Mutating a nanobody against a streptococcal glycosyl transferase

The target is a family 8 glycosyl transferase from Streptococcus, possibly one domain of it: MEHLEFLIKALPDVHFHILAHTTFASQVVDLQRYLNVTIYPGFNRYNFENVLSKVDFYLDINHFNEIMNITQEIHNLGKPIFAFDNTSKDPTGGSQIFSSQTPETMVVAIKAYLNSLDK

The starting nanobody, numbered sequentially along its chain: EVQLQASGGGFVQPGGSLRLSCAASGAISNVLAMGWFRQAPGKEREFVSAIVLGRGVKHYYADSVKGRFTISRDNSKNTVYLQMNSLRAEDTATYYCAWYILRSDGLIKDYWGQGTQVTVSS

The two are predicted to dock like this:
Amino acid sequence: MEHLEFLIKALPDVHFHILAHTTFASQVVDLQRYLNVTIYPGFNRYNFENVLSKVDFYLDINHFNEIMNITQEIHNLGKPIFAFDNTSKDPTGGSQIFSSQTPETMVVAIKAYLNSLDK
Amino acid sequence: EVQLQASGGGFVQPGGSLRLSCAASGAISNVLAMGWFRQAPGKEREFVSAIVLGRGVKHYYADSVKGRFTISRDNSKNTVYLQMNSLRAEDTATYYCAWYILRSDGLIKDYWGQGTQVTVSS
């Protein structure tokens, strides 16, 4: 996943939910050491739907595209998608795209989005 | 369309100070954040500082500049500043300002200035 650990460290007030069909690489499993990370091993549609209902945004940062439906489901919920230019898979063009060479530009945008929420 | 003009760069000796300015003009509404990035020759563009607006203004700094640089703004002039003190040779770079604006379509758009050169050398 592009810049995942950097984003986790840069956004300590954001909780990261990491889901996959298959067994994670050890580098991904090691991210559980961060207090703001939850990893969901194996395929589980119940976990996916539960997490989807409560997240504020989606990160399209995986180089392997297995799920086109997730971008549409996030758009249907009216939630933003942040992606890097080398990972974006959203065919609608509705994702917010940032350079993978300067990941801090995405961090600033995420912080700005979260600070704009009316709660 | 938002236009950004960065200025205030120059040549300075180590330990010296400079103040960068970034003035925004055009259709300026719904500003969410303003910031500074820099790029030295042969290096990736890196984050320097940002102001994030909203329910309380938050200020962020890269570790390499904390305590030496101060970001500030003047809303009446649509301008963001970077006060750079105790400058070092490694601060030599082109400094770019960026503004993050929430567009009417709900997307956040980042606008960039052309940059201003800062050179720290004896």
């Amino acid at each position: 996943m592009e810049h995942l650990e950097f984003l986790i460290k840069a956004l300590p007030d954001v909780h990261f939910h990491i889901l996959a069909h298959t067994t994670f690489a050890s580098q991904v499993v090691d991210l559980q050491r961060y207090l703001n990370v939850t990893i969901y091993p194996g395929f589980n549609r119940y976990n996916f739907e539960n997490v989807l209902s409560k997240v504020d945004f989606y990160l399209d940062i995986n180089h392997f595209n297995e799920i086109m439906n997730i971008t549409q489901e996030i758009h249907n919920l009216g939630k933003p998608i942040f992606a890097f230019d080398n990972t974006s898979k959203d065919p609608t063009g509705g994702s917010q795209i940032f350079s993978s060479q300067t990941p801090e530009t995405m961090v600033v945008a995420i912080k700005a989005y979260l600070n704009s929420l009316d709660k | 369309e938002v236009q950004l003009q960065a200025s205030g760069g120059g040549f300075v000796q180590p330990g010296g100070s400079l103040r960068l300015s970034c003035a925004a003009s055009g259709a300026i509404s719904n500003v969410l954040a303003m910031g500074w990035f820099r790029q030295a020759p042969g290096k990736e563009r890196e984050f320097v500082s940002a102001i994030v607006l909203g329910r309380g203004v938050k200020h962020y700094y890269a570790d390499s500049v904390k305590g030496r640089f101060t970001i500030s703004r003047d809303n009446s002039k649509n301008t963001v500043y970077l006060q750079m003190n105790s400058l070092r040779a490694e601060d030599t770079a082109t400094y770019y300002c960026a503004w993050y604006i929430l567009r009417s379509d709900g997307l956040i758009k980042d606008y960039w200035g052309q940059g201003t050169q800062v050179t720290v050398s004896s």

Every structure and outcome here is a computed view of the interface, and none comes from a laboratory measurement.

Before I put the nanobody mutation A33N on the order sheet, tell me: does it hurt binding? Prediction: yes, binding suffers badly. A33, in CDR1, only grazes the target's helical residues V108 and A112, and with asparagine there the nanobody has no reliable placement on the target. A larger, polar amide probably fits poorly beside two nonpolar side chains that offer it no hydrogen bond.

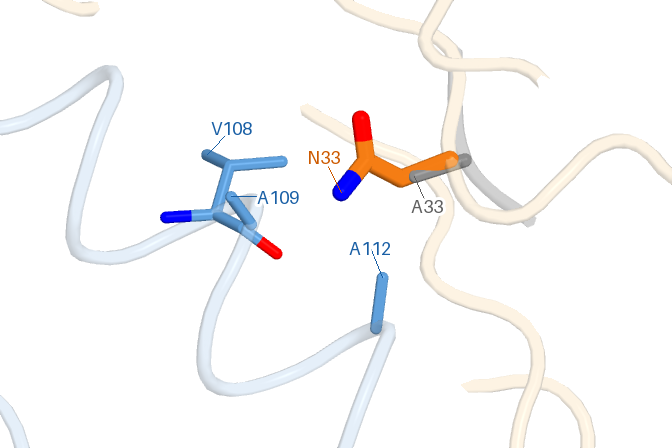
A33N, laid onto the earlier design's pose, with the old side chain gray, the new one orange and target residues V108, A109 and A112 blue. Only one of the repeated predictions is pictured each time, with dashes for its possible hydrogen bonds; the discussion ignores those that don't recur across predictions.

Could L53W, in CDR2, boost affinity for the target? Prediction: no, it likely reduces binding. Leucine and tryptophan both make a hydrogen bond from their backbone to target N115, so the contacts do not explain the loss. The starting design remains the running best.

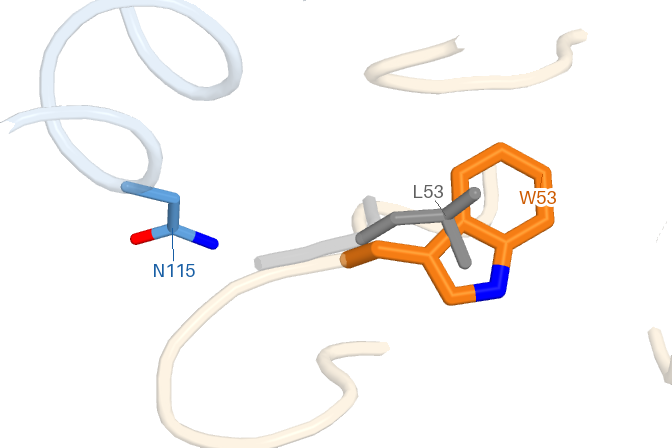
L53W beside target N115.

Does Y100R, in CDR3, help or hurt? Prediction: it hurts a great deal. Y100 lies against target T105, V108 and A109 and forms a hydrogen bond to the backbone of T105. With arginine, no dependable binding arrangement emerges. Tyrosine offers a flat ring for the helix surface and a hydroxyl for its backbone, a combination that a flexible, charged side chain probably cannot replace.

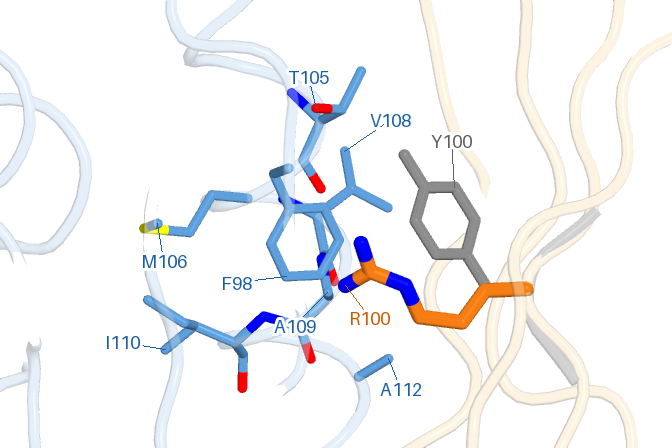
Y100R, laid onto the earlier design's pose, among target residues including T105, V108 and A109.

Suppose I order L32Y, in CDR1: does it hurt binding? Prediction: yes, severely. L32 rests against target A112, whereas the tyrosine variant cannot be placed on the target with confidence. Alanine presents only a methyl group, which suits a nonpolar neighbor, and tyrosine may be too long or the wrong shape for this spot.

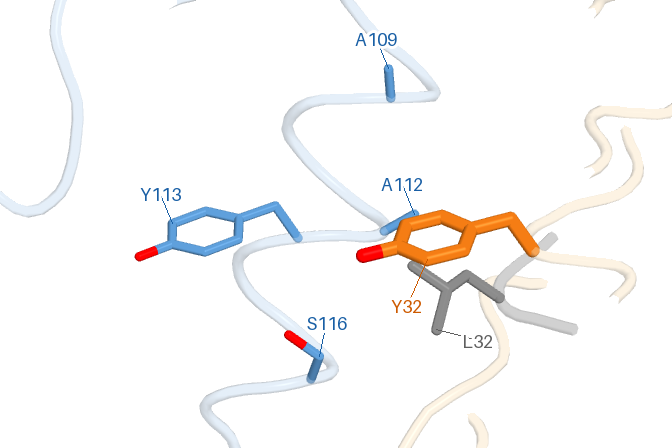
L32Y with target A109, A112, Y113 and S116.

Could I108A, in CDR3, strengthen binding? Prediction: no, it likely weakens it sharply. The nanobody's I108 makes a backbone hydrogen bond to Q96, on a target strand, and nestles against both Q96 and the helical Y113. With alanine, the whole pose becomes uncertain. Alanine has the same backbone groups, so the likely loss is the hydrophobic bulk that seats this part of the loop.

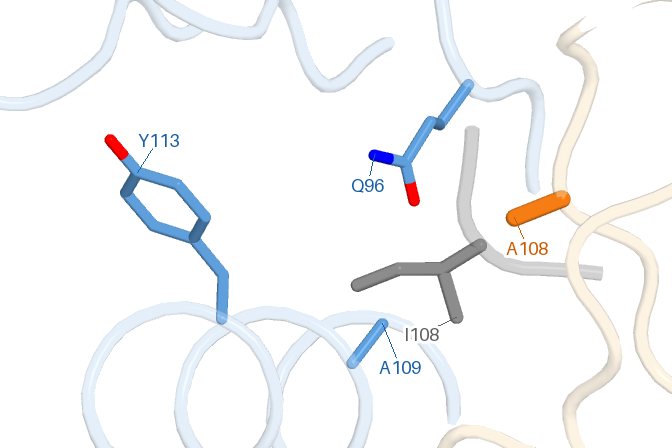
I108A with target Q96, A109 and Y113.

Does L32F help or hurt? Prediction: it hurts, by a wide margin. Leucine's contact with target A112 again gives way to a complex with no trustworthy arrangement. Phenylalanine is tyrosine without the hydroxyl, so that group alone cannot account for the earlier result. The rigid ring itself seems a poor substitute for leucine.

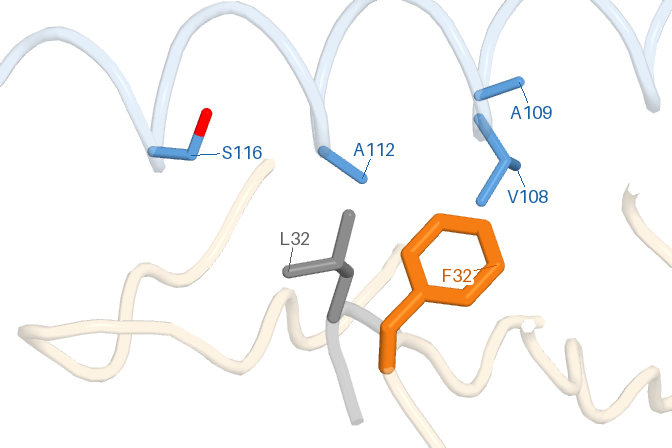
L32F with target V108, A109, A112 and S116.

Before R55E goes on the order sheet, tell me: does it harm binding? Prediction: yes, binding suffers. In CDR2, R55 forms a salt bridge with target D118, leans on K119 and hydrogen-bonds to that lysine's backbone. Glutamate merely brushes N115, D118 and K119, and its negative charge is presumably unwelcome near the aspartate. A new contact between nanobody L107 and target G94 does not make up the difference.

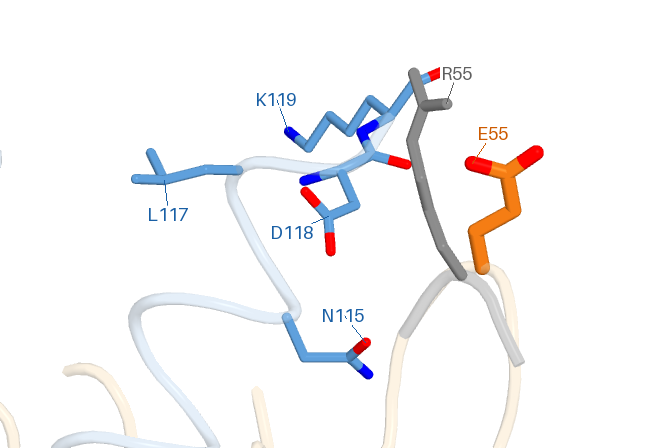
R55E with target N115, L117, D118 and K119.

Could L32H improve affinity? Prediction: no, it likely reduces binding, though less drastically than tyrosine or phenylalanine. Where leucine meets target A112, histidine leaves no settled pose from which to read contacts. Its smaller ring may be easier to accommodate, but it is polar and still lacks leucine's shape.

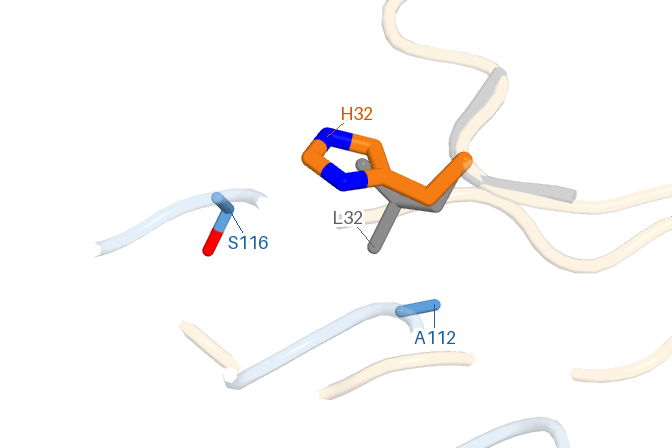
L32H with target A112 and S116.

And L32T, does it help or hurt? Prediction: it hurts greatly. Without the leucine that touches target A112, the nanobody's placement is once more in doubt. Threonine is small, so excess bulk cannot explain every loss here. Taken together, the variants suggest that leucine's particular shape and nonpolar character matter, either against the target or in supporting the nanobody's own loops.

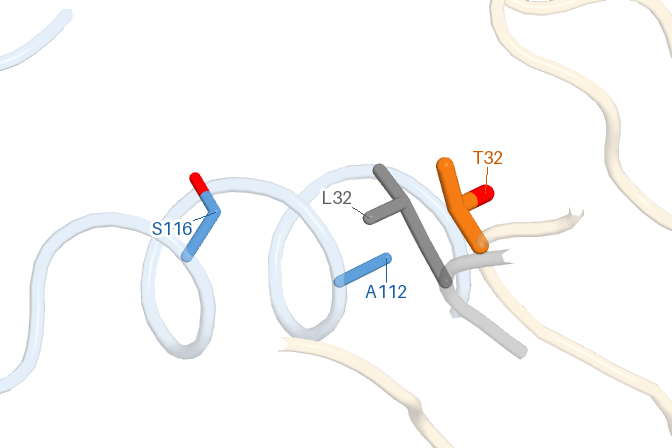
L32T with target A112 and S116.

If I order L102R, in CDR3, does it hurt binding? Prediction: no, it actually helps. L102 has no consistent contact with the target, while arginine just reaches target Y113 and S116. A long, polar side chain may suit this edge of the interface, although such light contact is thin evidence for any explanation. L102R is carried forward in the running best.

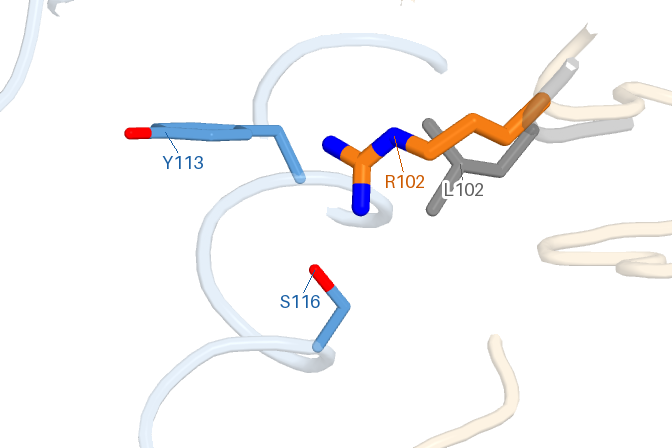
L102R with target Y113 and S116.

Could G56L, in CDR2, boost binding? Prediction: yes, it likely does. Glycine and leucine each make a hydrogen bond through their backbone to target N115, so the contacts leave the gain unexplained. One possibility is that leucine, which allows fewer backbone conformations, steadies the loop. The running best now carries G56L and L102R.

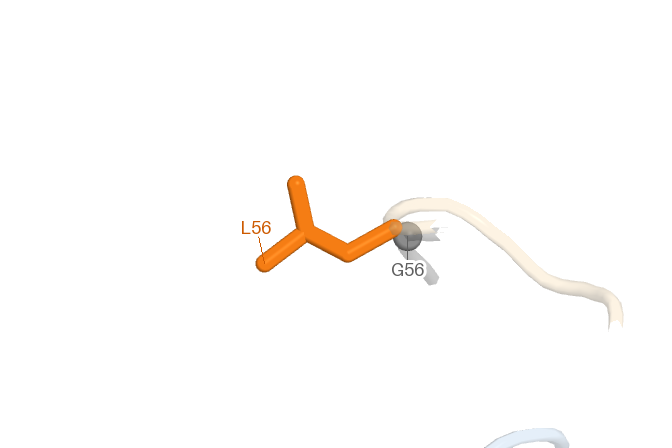
G56L, with no target residue close enough to be drawn.

Does G54S, in the same loop, help or hurt? Prediction: it hurts badly. G54 only skims target N115, yet the serine variant has no convincing placement. The loop may need a backbone bend that favors glycine, or there may be no room for a side chain. Two glycines this close together can evidently respond very differently to mutation.

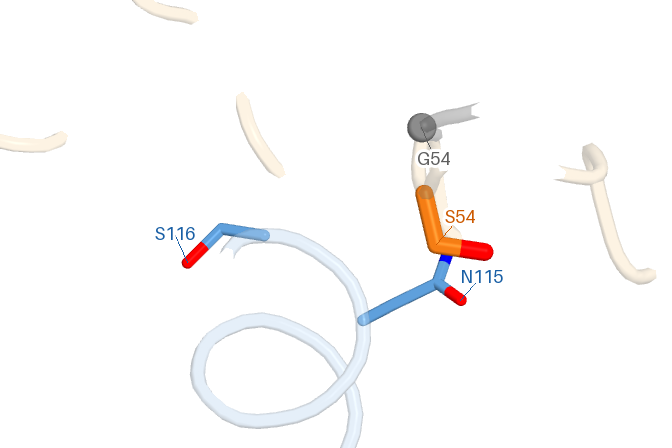
G54S, laid onto the earlier design's pose, with target N115 and S116.

Before I write down D110L, tell me: does it cost us binding? Prediction: no, it improves it. D110, in CDR3, makes only glancing contact with target F98, whereas leucine settles against target T105. Exchanging a carboxylate, which is costly to take out of water, for a hydrocarbon probably gives a better match to threonine's methyl group. A contact between nanobody L107 and target G94 is lost along the way. D110L joins G56L and L102R in the running best.

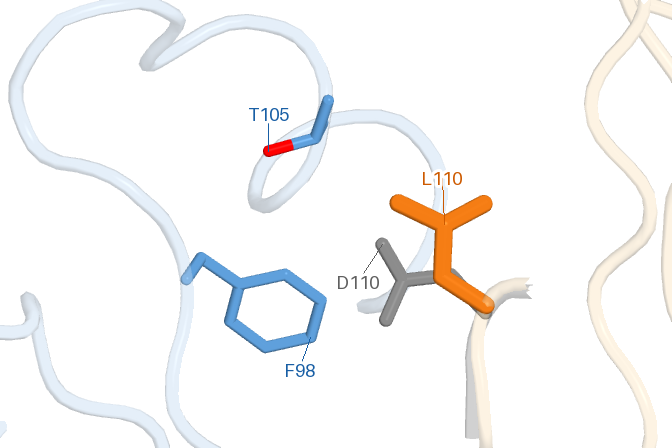
D110L with target F98 and T105.

Could L107N, in CDR3, tighten binding? Prediction: no, binding likely stays level. Asparagine lies against target Q96 as leucine does, and it adds a hydrogen bond to the backbone of target G94. Meanwhile, the nanobody's I108 loses its packing against Q96. The gain and loss may offset each other, and the running best keeps leucine.

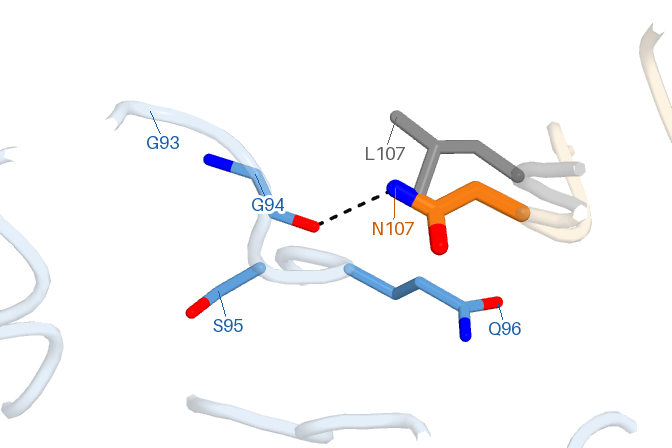
L107N with target G93, G94, S95 and Q96.

Does I108S help or hurt? Prediction: it hurts severely. Isoleucine's backbone hydrogen bond to target Q96 and its packing against Q96 and Y113 dwindle to a faint touch on Q96. The effects also spread. Nanobody Y100 loses both its hydrogen bond and its packing with target T105 while picking up A112, and nanobody F37 loses target T102. As with alanine, a small side chain seems unable to anchor CDR3, which may let the wider interface shift.

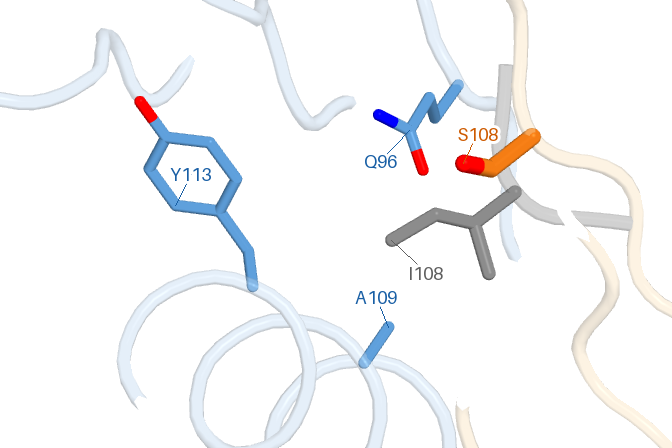
I108S with target Q96, A109 and Y113.

Say R102N goes on the order sheet: does it hurt binding? Prediction: no, it is essentially neutral. In the running best, R102 now forms a hydrogen bond to target S116, while asparagine keeps no regular contact with the target. That bond appears to be worth little, perhaps because water can satisfy the serine equally well. Arginine stays.

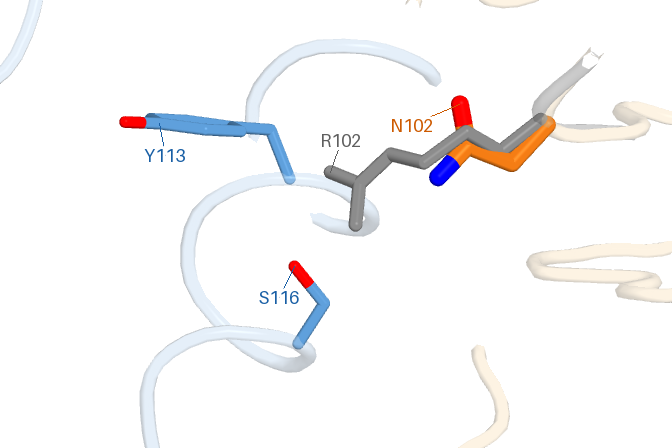
R102N with target Y113 and S116.

Could R102L, a return to the starting residue, raise affinity? Prediction: no, binding likely stays about the same. The hydrogen bond to target S116 disappears, leucine finds no lasting contact, and nanobody I108 no longer presses against target Y113. Arginine's earlier advantage does not show once G56L and D110L are present, which suggests that a mutation's value depends on the rest of the design. The running best is unchanged.

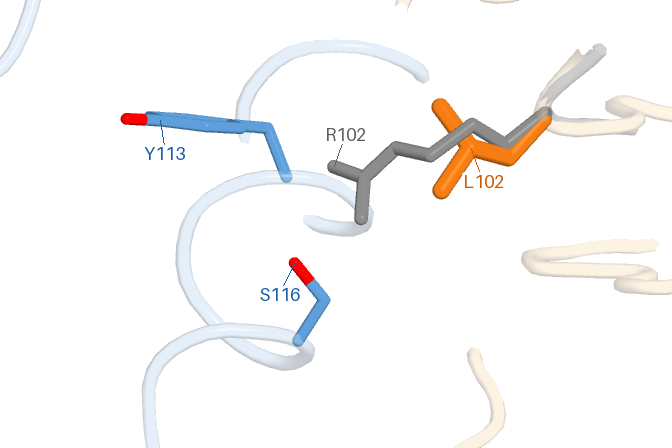
R102L with target Y113 and S116.

Does R102D, which reverses the charge, help or hurt? Prediction: neither. Aspartate gives up the hydrogen bond to target S116 and makes no stable contact in its place. Positive, negative, neutral polar and nonpolar side chains all fare about equally in this background, so the position seems to contribute little. The running best retains R102.

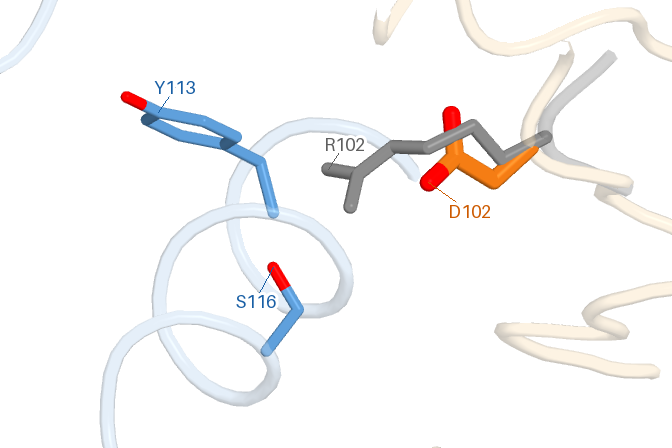
R102D with target Y113 and S116.

The best design overall carries G56L, L102R and D110L. It is predicted to bind far better than the starting nanobody, and its interface is modelled with confidence.

Its sequence: EVQLQASGGGFVQPGGSLRLSCAASGAISNVLAMGWFRQAPGKEREFVSAIVLGRLVKHYYADSVKGRFTISRDNSKNTVYLQMNSLRAEDTATYYCAWYIRRSDGLIKLYWGQGTQVTVSS

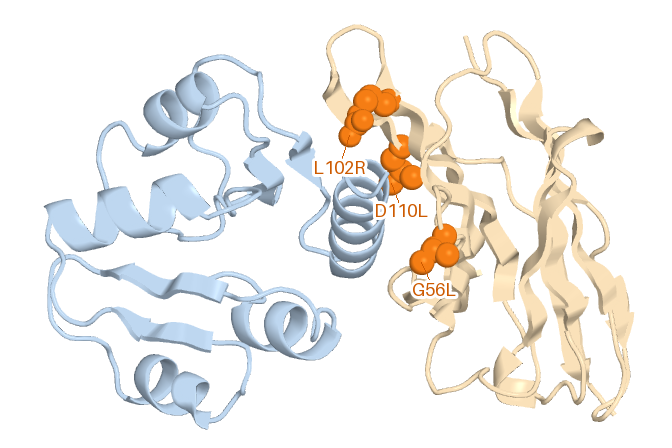
The whole final complex, with the target pale blue, the nanobody pale orange and the side chains that differ from the start as orange spheres.

So what does this target want from a binder? The predictions favor aromatic and aliphatic side chains along its helix, around T105, V108 and A109. The nanobody's Y100 supplies both a ring and a hydrogen bond there, and leucine is preferred to aspartate at position 110. Framework residues F37, F47, Y60 and W112, with A50 and V52 from CDR2, also cover this helix, though no variant tests them. At nanobody position 108, the predictions favor the hydrophobic bulk of isoleucine, spanning target Q96 and Y113.

Toward the end of the target's chain, they favor a CDR2 that offers backbone hydrogen bonds to N115 and a positive charge to D118. In the nanobody, that means leucines at 53 and 56, glycine at 54 and arginine at 55. In CDR1 they favor keeping L32 and A33, even though neither is a prominent contact in the final complex. Nanobody position 102 is permissive in the final design, and 107 accepts asparagine as well as leucine.

The predictions argue against shrinking the nanobody's I108, replacing Y100 with arginine or reversing the charge of R55. They also disfavor rings or threonine at 32, asparagine at 33, tryptophan at 53 and serine at 54. A binder for this surface is expected to do best when it keeps its nonpolar anchors and its salt bridge, along with the small residues at 33 and 54 that may let its loops fit against the helix.